# Editing an antibody against a DnaJ domain protein

The target is a heat shock DnaJ domain protein from Pseudobacteroides, or possibly one domain of it. The site is a mostly helical surface.

Target sequence: MGNEELNLMLEKLTKLRDQLVKLNEKTGALDRARGMREEILKVGWKGIMEKYHPDVNTQDPAANELFKMYKFVYEDMKKKMMDM

Starting antibody Fv: VH: EVKLHQSGAELVNPGASVKISCKAPGYDITGKFIEWVKQRPGHGLEWIGEIFPVIGLTNYNEKFKDKATFTADTSSNTAYMQLSSLTSDDSAVYYCAKSRYLYWGQGTTVTVSS VL: DIELTQSPSSMYASLGERVTITCKASQDVYYGLNWFQQKPGKSPKTLIYHADELKDGVPSRFSGSGSGQDYSLIISSLEFEDMGIYYCLQNFLTPETFGGGTKLELK

Predicted starting complex, target first:
Amino acid sequence: MGNEELNLMLEKLTKLRDQLVKLNEKTGALDRARGMREEILKVGWKGIMEKYHPDVNTQDPAANELFKMYKFVYEDMKKKMMDM
Amino acid sequence: EVKLHQSGAELVNPGASVKISCKAPGYDITGKFIEWVKQRPGHGLEWIGEIFPVIGLTNYNEKFKDKATFTADTSSNTAYMQLSSLTSDDSAVYYCAKSRYLYWGQGTTVTVSS
Amino acid sequence: DIELTQSPSSMYASLGERVTITCKASQDVYYGLNWFQQKPGKSPKTLIYHADELKDGVPSRFSGSGSGQDYSLIISSLEFEDMGIYYCLQNFLTPETFGGGTKLELK
């Protein structure tokens, strides 16, 4: 196997790895959003506030970002429900 | 079992005010929505409004916005509803409820004398 | 405001009978529909939340169903202790609103 063939193979493998990382990141975000949607449907927005509002979760340094994600998902759900 | 304790029955004159308390001994209510509900004989149930004590968020039914005022004392883990300018139409049983109605108080009867 | 219309307003039923109580909303409430039982002199007791979720400790003969504007409470086999008044509540939008109630009496 020549050095040129090996370099082309390594280049292809690197490109495939990068594509798999991007797909996994997108898939993980979609799975998380679906989970949040399911939870909002189960407990309602007030239930989400009781669990995740930053002033209820003062010990969690990620509380603000998590609550923002729930709020984004909730507003998207409301928009889609209103269009039905 | 979680129980909400409300203050006792009130017999009051027209034009007076009353303040009803609601707390759950042993359980924190500051991070929970507290709902207030009115029940008159023959009139079913009416939502008065709610408070989320940790941030002081209140939502009132427009029908009761000039009648009811919600407060909470986070240090005593107690929610309050004050009813003002009482008339005979305010004679009712008043309930508090917690966690989207999964837990109810025992009720507080308010009787406004004529 | 979202109006809830319960049917029937009262009914008689026999022990062991299947009982169905309906609650119709004036607009979609998206499973934000709850069911309560109230006995004379007592506070309401939650039976069903989120349209079809049975509260822990409530007998399995109770169930809820429905979507959109149309919801039902079902008692699969009526027992003596099931007598009382049943209410629906929508908590989808403020102001939250209750149905007018359904009085269930033994035949």

Numbering runs sequentially along each chain. All structures and binding outcomes here are computed, and none is measured.

## Heavy-chain F33→D + V54→A + R100→Y

The starting antibody, our baseline, has no reliable placement on the target, so its contacts are unknown. Can you tell whether these edits compromise binding? They do, by prediction. The variant cannot be placed either, leaving no contacts to explain why.

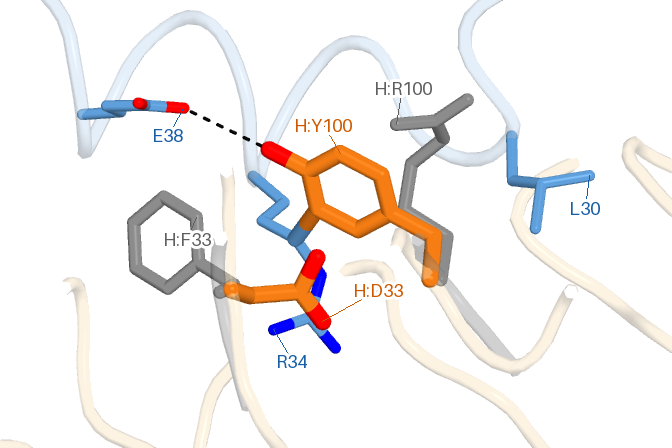
Heavy-chain R100→Y + F33→D near target L30, R34 and E38, with the old binder laid onto the new pose (old side chains gray, new orange, target blue). Here and below, any dashes link polar atoms that lie close in one sampled model; the discussion ignores those that don't recur across predictions.

## Heavy-chain F52→H + S99→E + light-chain E53→D

These residues also lack known partners. Does replacing them make the antibody less effective at binding? Yes, it is predicted to be less effective. Its placement stays uncertain, as does the cause.

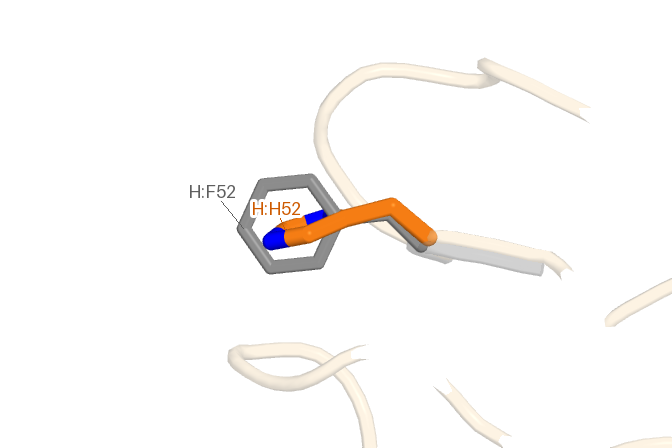
Heavy-chain F52→H, with the old binder laid onto the new pose and no target residue close enough to draw.

## Heavy-chain R100→Q + light-chain L93→Q

Two residues with unknown contacts become glutamine. How does affinity change? It is predicted to rise, and this becomes the baseline. The antibody now has a credible pose, with heavy-chain Q100 grazing target V43, K46, G47 and E50, while light-chain Q93 finds no lasting partner. Removing a positive charge near target K46 may help, though neither edit is tested alone.

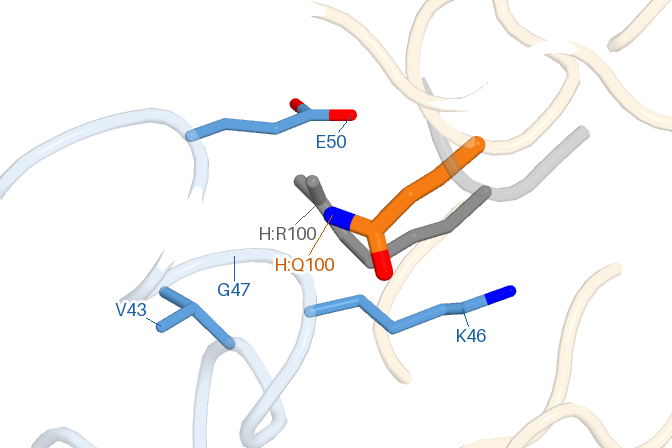
Heavy-chain R100→Q beside target V43, K46, G47 and E50.

## Heavy-chain K32→E + light-chain F92→L

Heavy-chain K32 rests against target E50, and light-chain F92 against target M81. Is the variant a stronger binder? No, it is predicted to be far weaker, and its pose becomes unreliable. Repulsion between glutamates and the loss of an aromatic ring are both plausible causes.

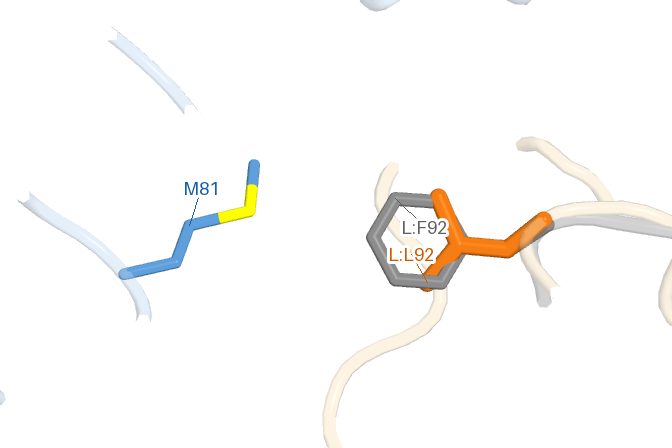
Light-chain F92→L near target M81, overlaid on the baseline pose.

## Heavy-chain Q100→R + light-chain Y30→H + T94→E

Heavy-chain Q100 skims the helix around target K46, light-chain Y30 covers target L41 and M81, and light-chain T94 has no regular partner. Would binding remain the same with these edits? Yes, predicted binding stays about level, so the baseline stands.

Heavy-chain R100 lies against target K46, whose salt bridge shifts from heavy-chain E35 to light-chain E94. Light-chain H30 keeps target M81 but loses L41. Gains and losses may cancel.

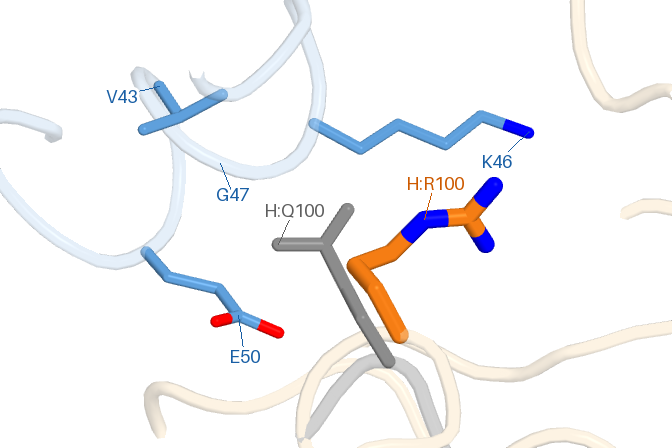
Heavy-chain Q100→R beside target V43, K46, G47 and E50.

## Heavy-chain E35→D + I55→A + light-chain Y30→F

Heavy-chain E35 pairs with target K46, heavy-chain I55 touches target D55, and light-chain Y30 covers target L41 and M81. Is trimming all three an upgrade or a downgrade? A large upgrade in predicted binding, making this the baseline.

Heavy-chain D35 keeps the salt bridge, and heavy-chain A55 only brushes target H53 and D55. Light-chain F30, lacking tyrosine's hydroxyl, adds target M77 to its nonpolar contacts. Elsewhere, heavy-chain K32 gains a salt bridge to target E50, and light-chain F92 trades target M81 for packing and a backbone hydrogen bond with Y74. The interface seems to settle better, but no single edit can take the credit.

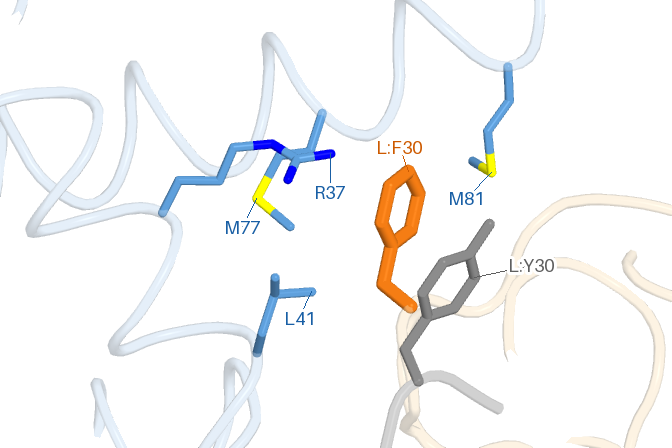
Light-chain Y30→F among target R37, L41, M77 and M81.

## Heavy-chain I29→L + Q100→N + light-chain F30→S

Heavy-chain I29 has no consistent contact, heavy-chain Q100 now leans on target K46, and light-chain F30 spans target L41, M77 and M81. Is binding compromised? Yes, severely, according to the prediction.

Neither new heavy-chain residue holds a contact, light-chain S30 retains only target M81, and light-chain F92 loses its packing with target Y74 and M77. Serine is probably too small and polar for this hydrophobic patch.

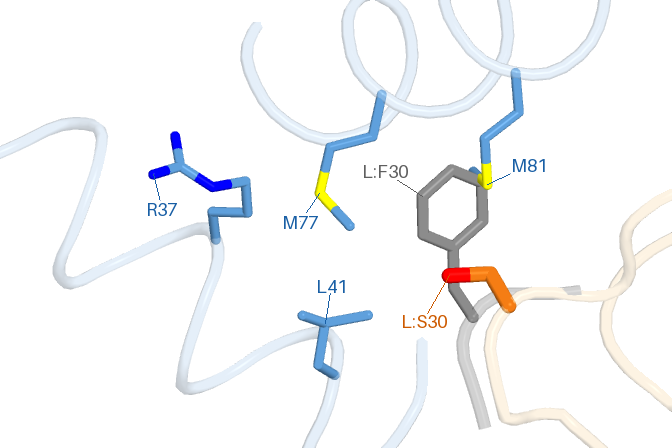
Light-chain F30→S among target R37, L41, M77 and M81.

## Light-chain F30→E + N91→R

Light-chain F30 sits on that patch, while light-chain N91 grazes target K46. Do charges here make binding less effective? Yes, modelled binding weakens.

Light-chain E30 scarcely reaches target L41, and light-chain R91 brushes target V43 and K46. Heavy-chain K32 and D35 lose their salt bridges, although light-chain D52 gains one with target K42. An acid likely suits the oily patch poorly, and arginine may repel target K46.

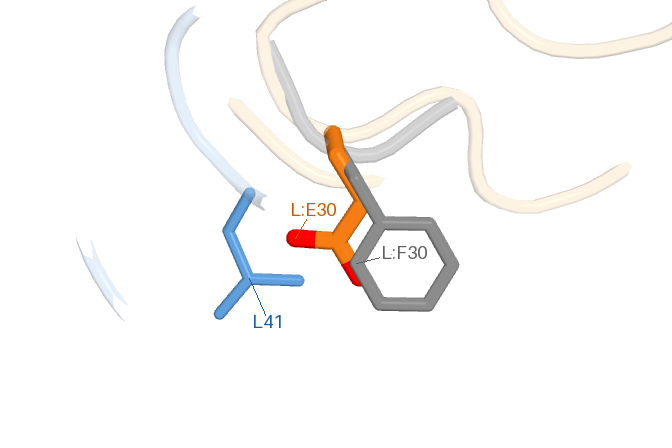
Light-chain F30→E near target L41, with the old binder laid onto the new pose.

## Heavy-chain F33→D + light-chain F30→L

Heavy-chain F33 lies across target K46, M49 and E50, its backbone hydrogen-bonding to that glutamate. Light-chain F30 covers the hydrophobic patch. What happens to affinity? It is predicted to fall sharply, and no dependable pose remains. Losing both rings probably removes too much packing, and aspartate may repel target E50.

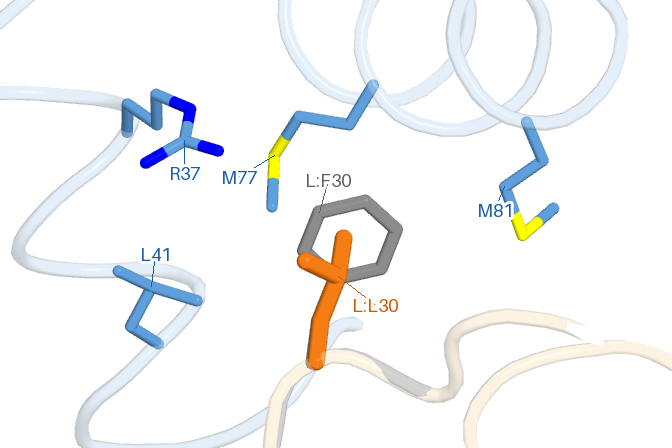
Light-chain F30→L near target R37, L41, M77 and M81, overlaid on the baseline pose.

## Heavy-chain G31→K + Q100→W + light-chain F30→Q

Heavy-chain G31 just reaches target E50, heavy-chain Q100 meets target K46, and light-chain F30 occupies the patch. Does this variant bind more strongly? No, computed binding is much weaker.

Yet heavy-chain K31 meets target V56, heavy-chain W100 meets target V43 and G47, and light-chain Q30 keeps the patch contacts while hydrogen-bonding to the backbone of target M77. These contacts do not explain the drop, though burying a polar amide may be costly.

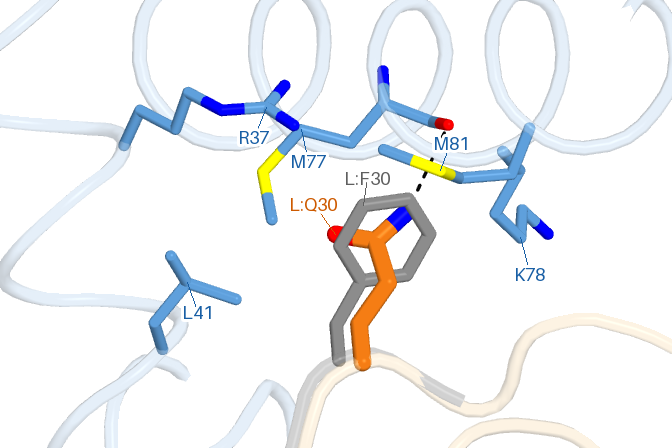
Light-chain F30→Q among target R37, L41, M77, K78 and M81.

## Heavy-chain A55→S + light-chain F92→L + Q93→K

Heavy-chain A55 skims target H53 and D55. Light-chain F92 nestles against target Y74, M77 and K78, and light-chain Q93 touches that same lysine. With only these differences, would binding stay the same? No, it is expected to decrease.

Heavy-chain S55 keeps the same faint contacts, but light-chain L92 and K93 merely graze target M81. Leucine probably cannot match the ring's broad surface, and the new lysine may repel target K78.

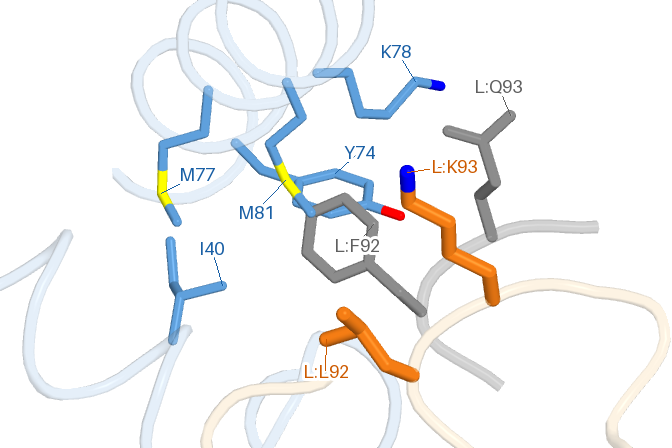
Light-chain F92→L + Q93→K near target I40, Y74, M77, K78 and M81.

## Heavy-chain K32→S + D35→E + light-chain F30→H

Heavy-chain K32 and D35 form salt bridges with target E50 and K46 respectively, and light-chain F30 spans the patch. Is this trial a step up or down? A long step down in predicted binding.

Heavy-chain E35 preserves its bridge, but heavy-chain S32 cannot form one, and light-chain H30 holds only target M81. The lost charge pair and reduced hydrophobic cover may both contribute.

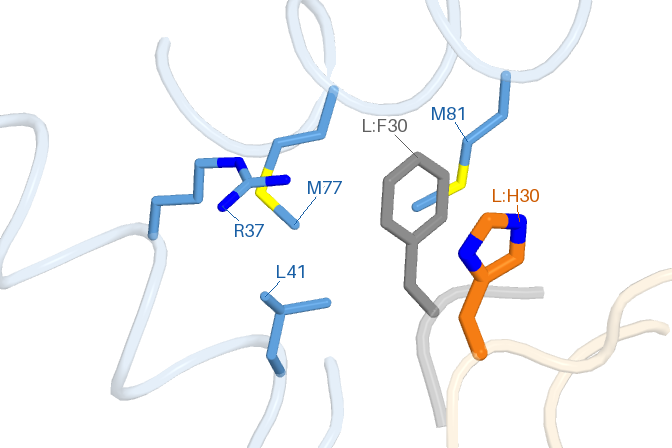
Light-chain F30→H among target R37, L41, M77 and M81.

## Heavy-chain F33→V + light-chain F30→L

Heavy-chain F33 covers target K46, M49 and E50, and light-chain F30 covers the patch. Do smaller hydrophobic residues compromise binding? Yes, the predicted loss is large.

Light-chain L30 retains all three partners. Heavy-chain V33 keeps its backbone hydrogen bond but packs against target K46 alone, and heavy-chain K32 loses its salt bridge. Size and shape appear to matter beyond hydrophobicity.

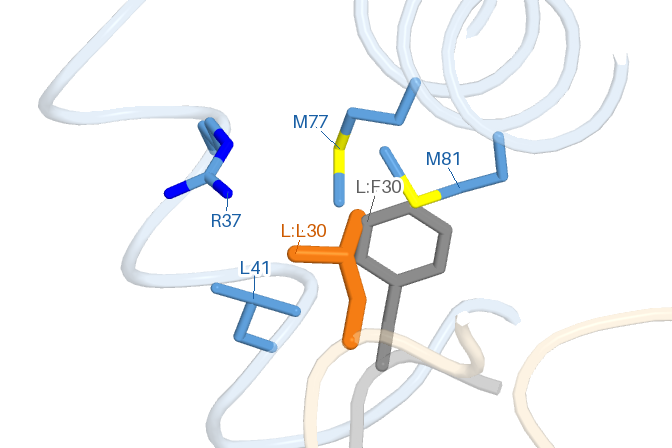
Light-chain F30→L among target R37, L41, M77 and M81.

## Heavy-chain D35→V + L57→M + light-chain E96→R

Heavy-chain D35 and light-chain E96 both pair with target K46, while heavy-chain L57 lightly touches target M49. Do these edits leave a less effective binder? Yes, far less effective by prediction, with no trustworthy pose. Removing two acids and adding arginine probably makes the surroundings hostile to target K46.

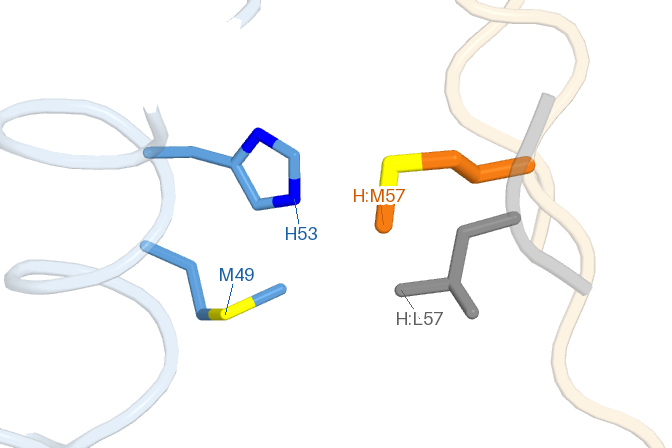
Heavy-chain L57→M near target M49 and H53, overlaid on the baseline pose.

## Heavy-chain I29→F + light-chain F30→Y + T94→D

Heavy-chain I29 and light-chain T94 lack steady partners, while light-chain F30 touches target L41, M77 and M81. Which way does affinity move? It is predicted to rise, and the edits are kept.

Light-chain D94 forms a salt bridge with target K46, light-chain Y30 holds target L41 and M81, and heavy-chain F29 makes no lasting contact. Heavy-chain K32 and D35 lose their bridges, while heavy-chain E50 and L57 settle against target K46 and M49 respectively. The added acid plausibly helps, but its effect is not isolated.

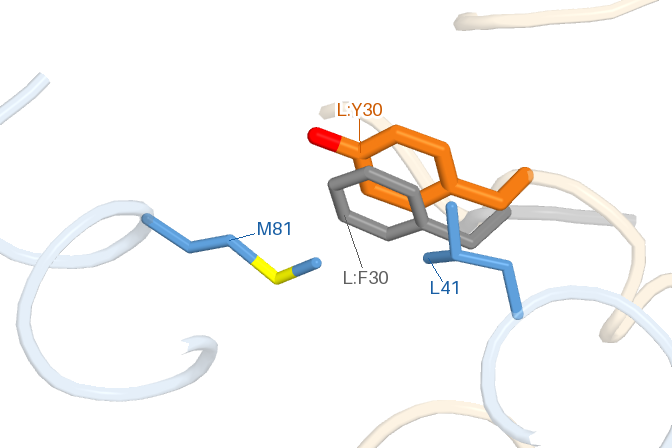
Light-chain F30→Y near target L41 and M81, with the old binder laid onto the new pose.

## The resulting design

The best design carries heavy-chain I29→F + E35→D + I55→A + R100→Q and light-chain L93→Q + T94→D, with light-chain Y30 restored. It is predicted to bind far better than the start, with moderate confidence in the modelled interface.

Final sequence: VH: EVKLHQSGAELVNPGASVKISCKAPGYDFTGKFIDWVKQRPGHGLEWIGEIFPVAGLTNYNEKFKDKATFTADTSSNTAYMQLSSLTSDDSAVYYCAKSQYLYWGQGTTVTVSS VL: DIELTQSPSSMYASLGERVTITCKASQDVYYGLNWFQQKPGKSPKTLIYHADELKDGVPSRFSGSGSGQDYSLIISSLEFEDMGIYYCLQNFQDPETFGGGTKLELK

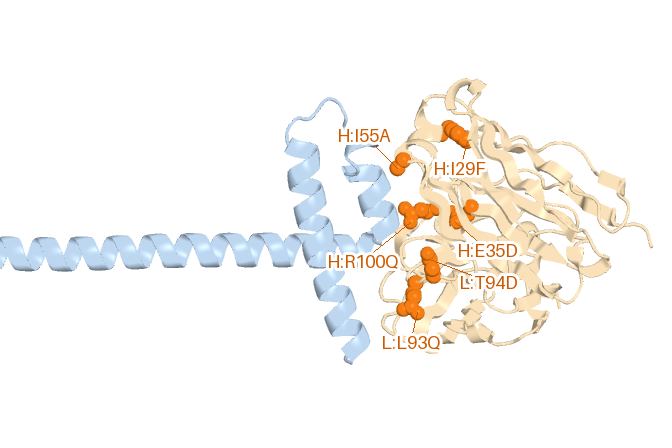
The final complex, with the target pale blue, the binder pale orange and side chains that differ from the start as orange spheres.

## What does this target want?

The predictions favor acids around target K46, supplied here by heavy-chain E50 and light-chain D94 and E96, and beside target K42, supplied by light-chain D52 and E53. Neutral heavy-chain Q100 fits against target K46 and hydrogen-bonds to target E50.

They also favor aromatic cover: heavy-chain F33 and F52 along the target stretch from K46 to H53, light-chain F92 near target M81, and phenylalanine or tyrosine at light-chain position 30 over target L41 and M81.

They disfavor replacing those rings with smaller or charged residues, stripping acids from around target K46, and removing heavy-chain K32 from beside target E50. Because every trial combines edits, each single-position preference remains an inference.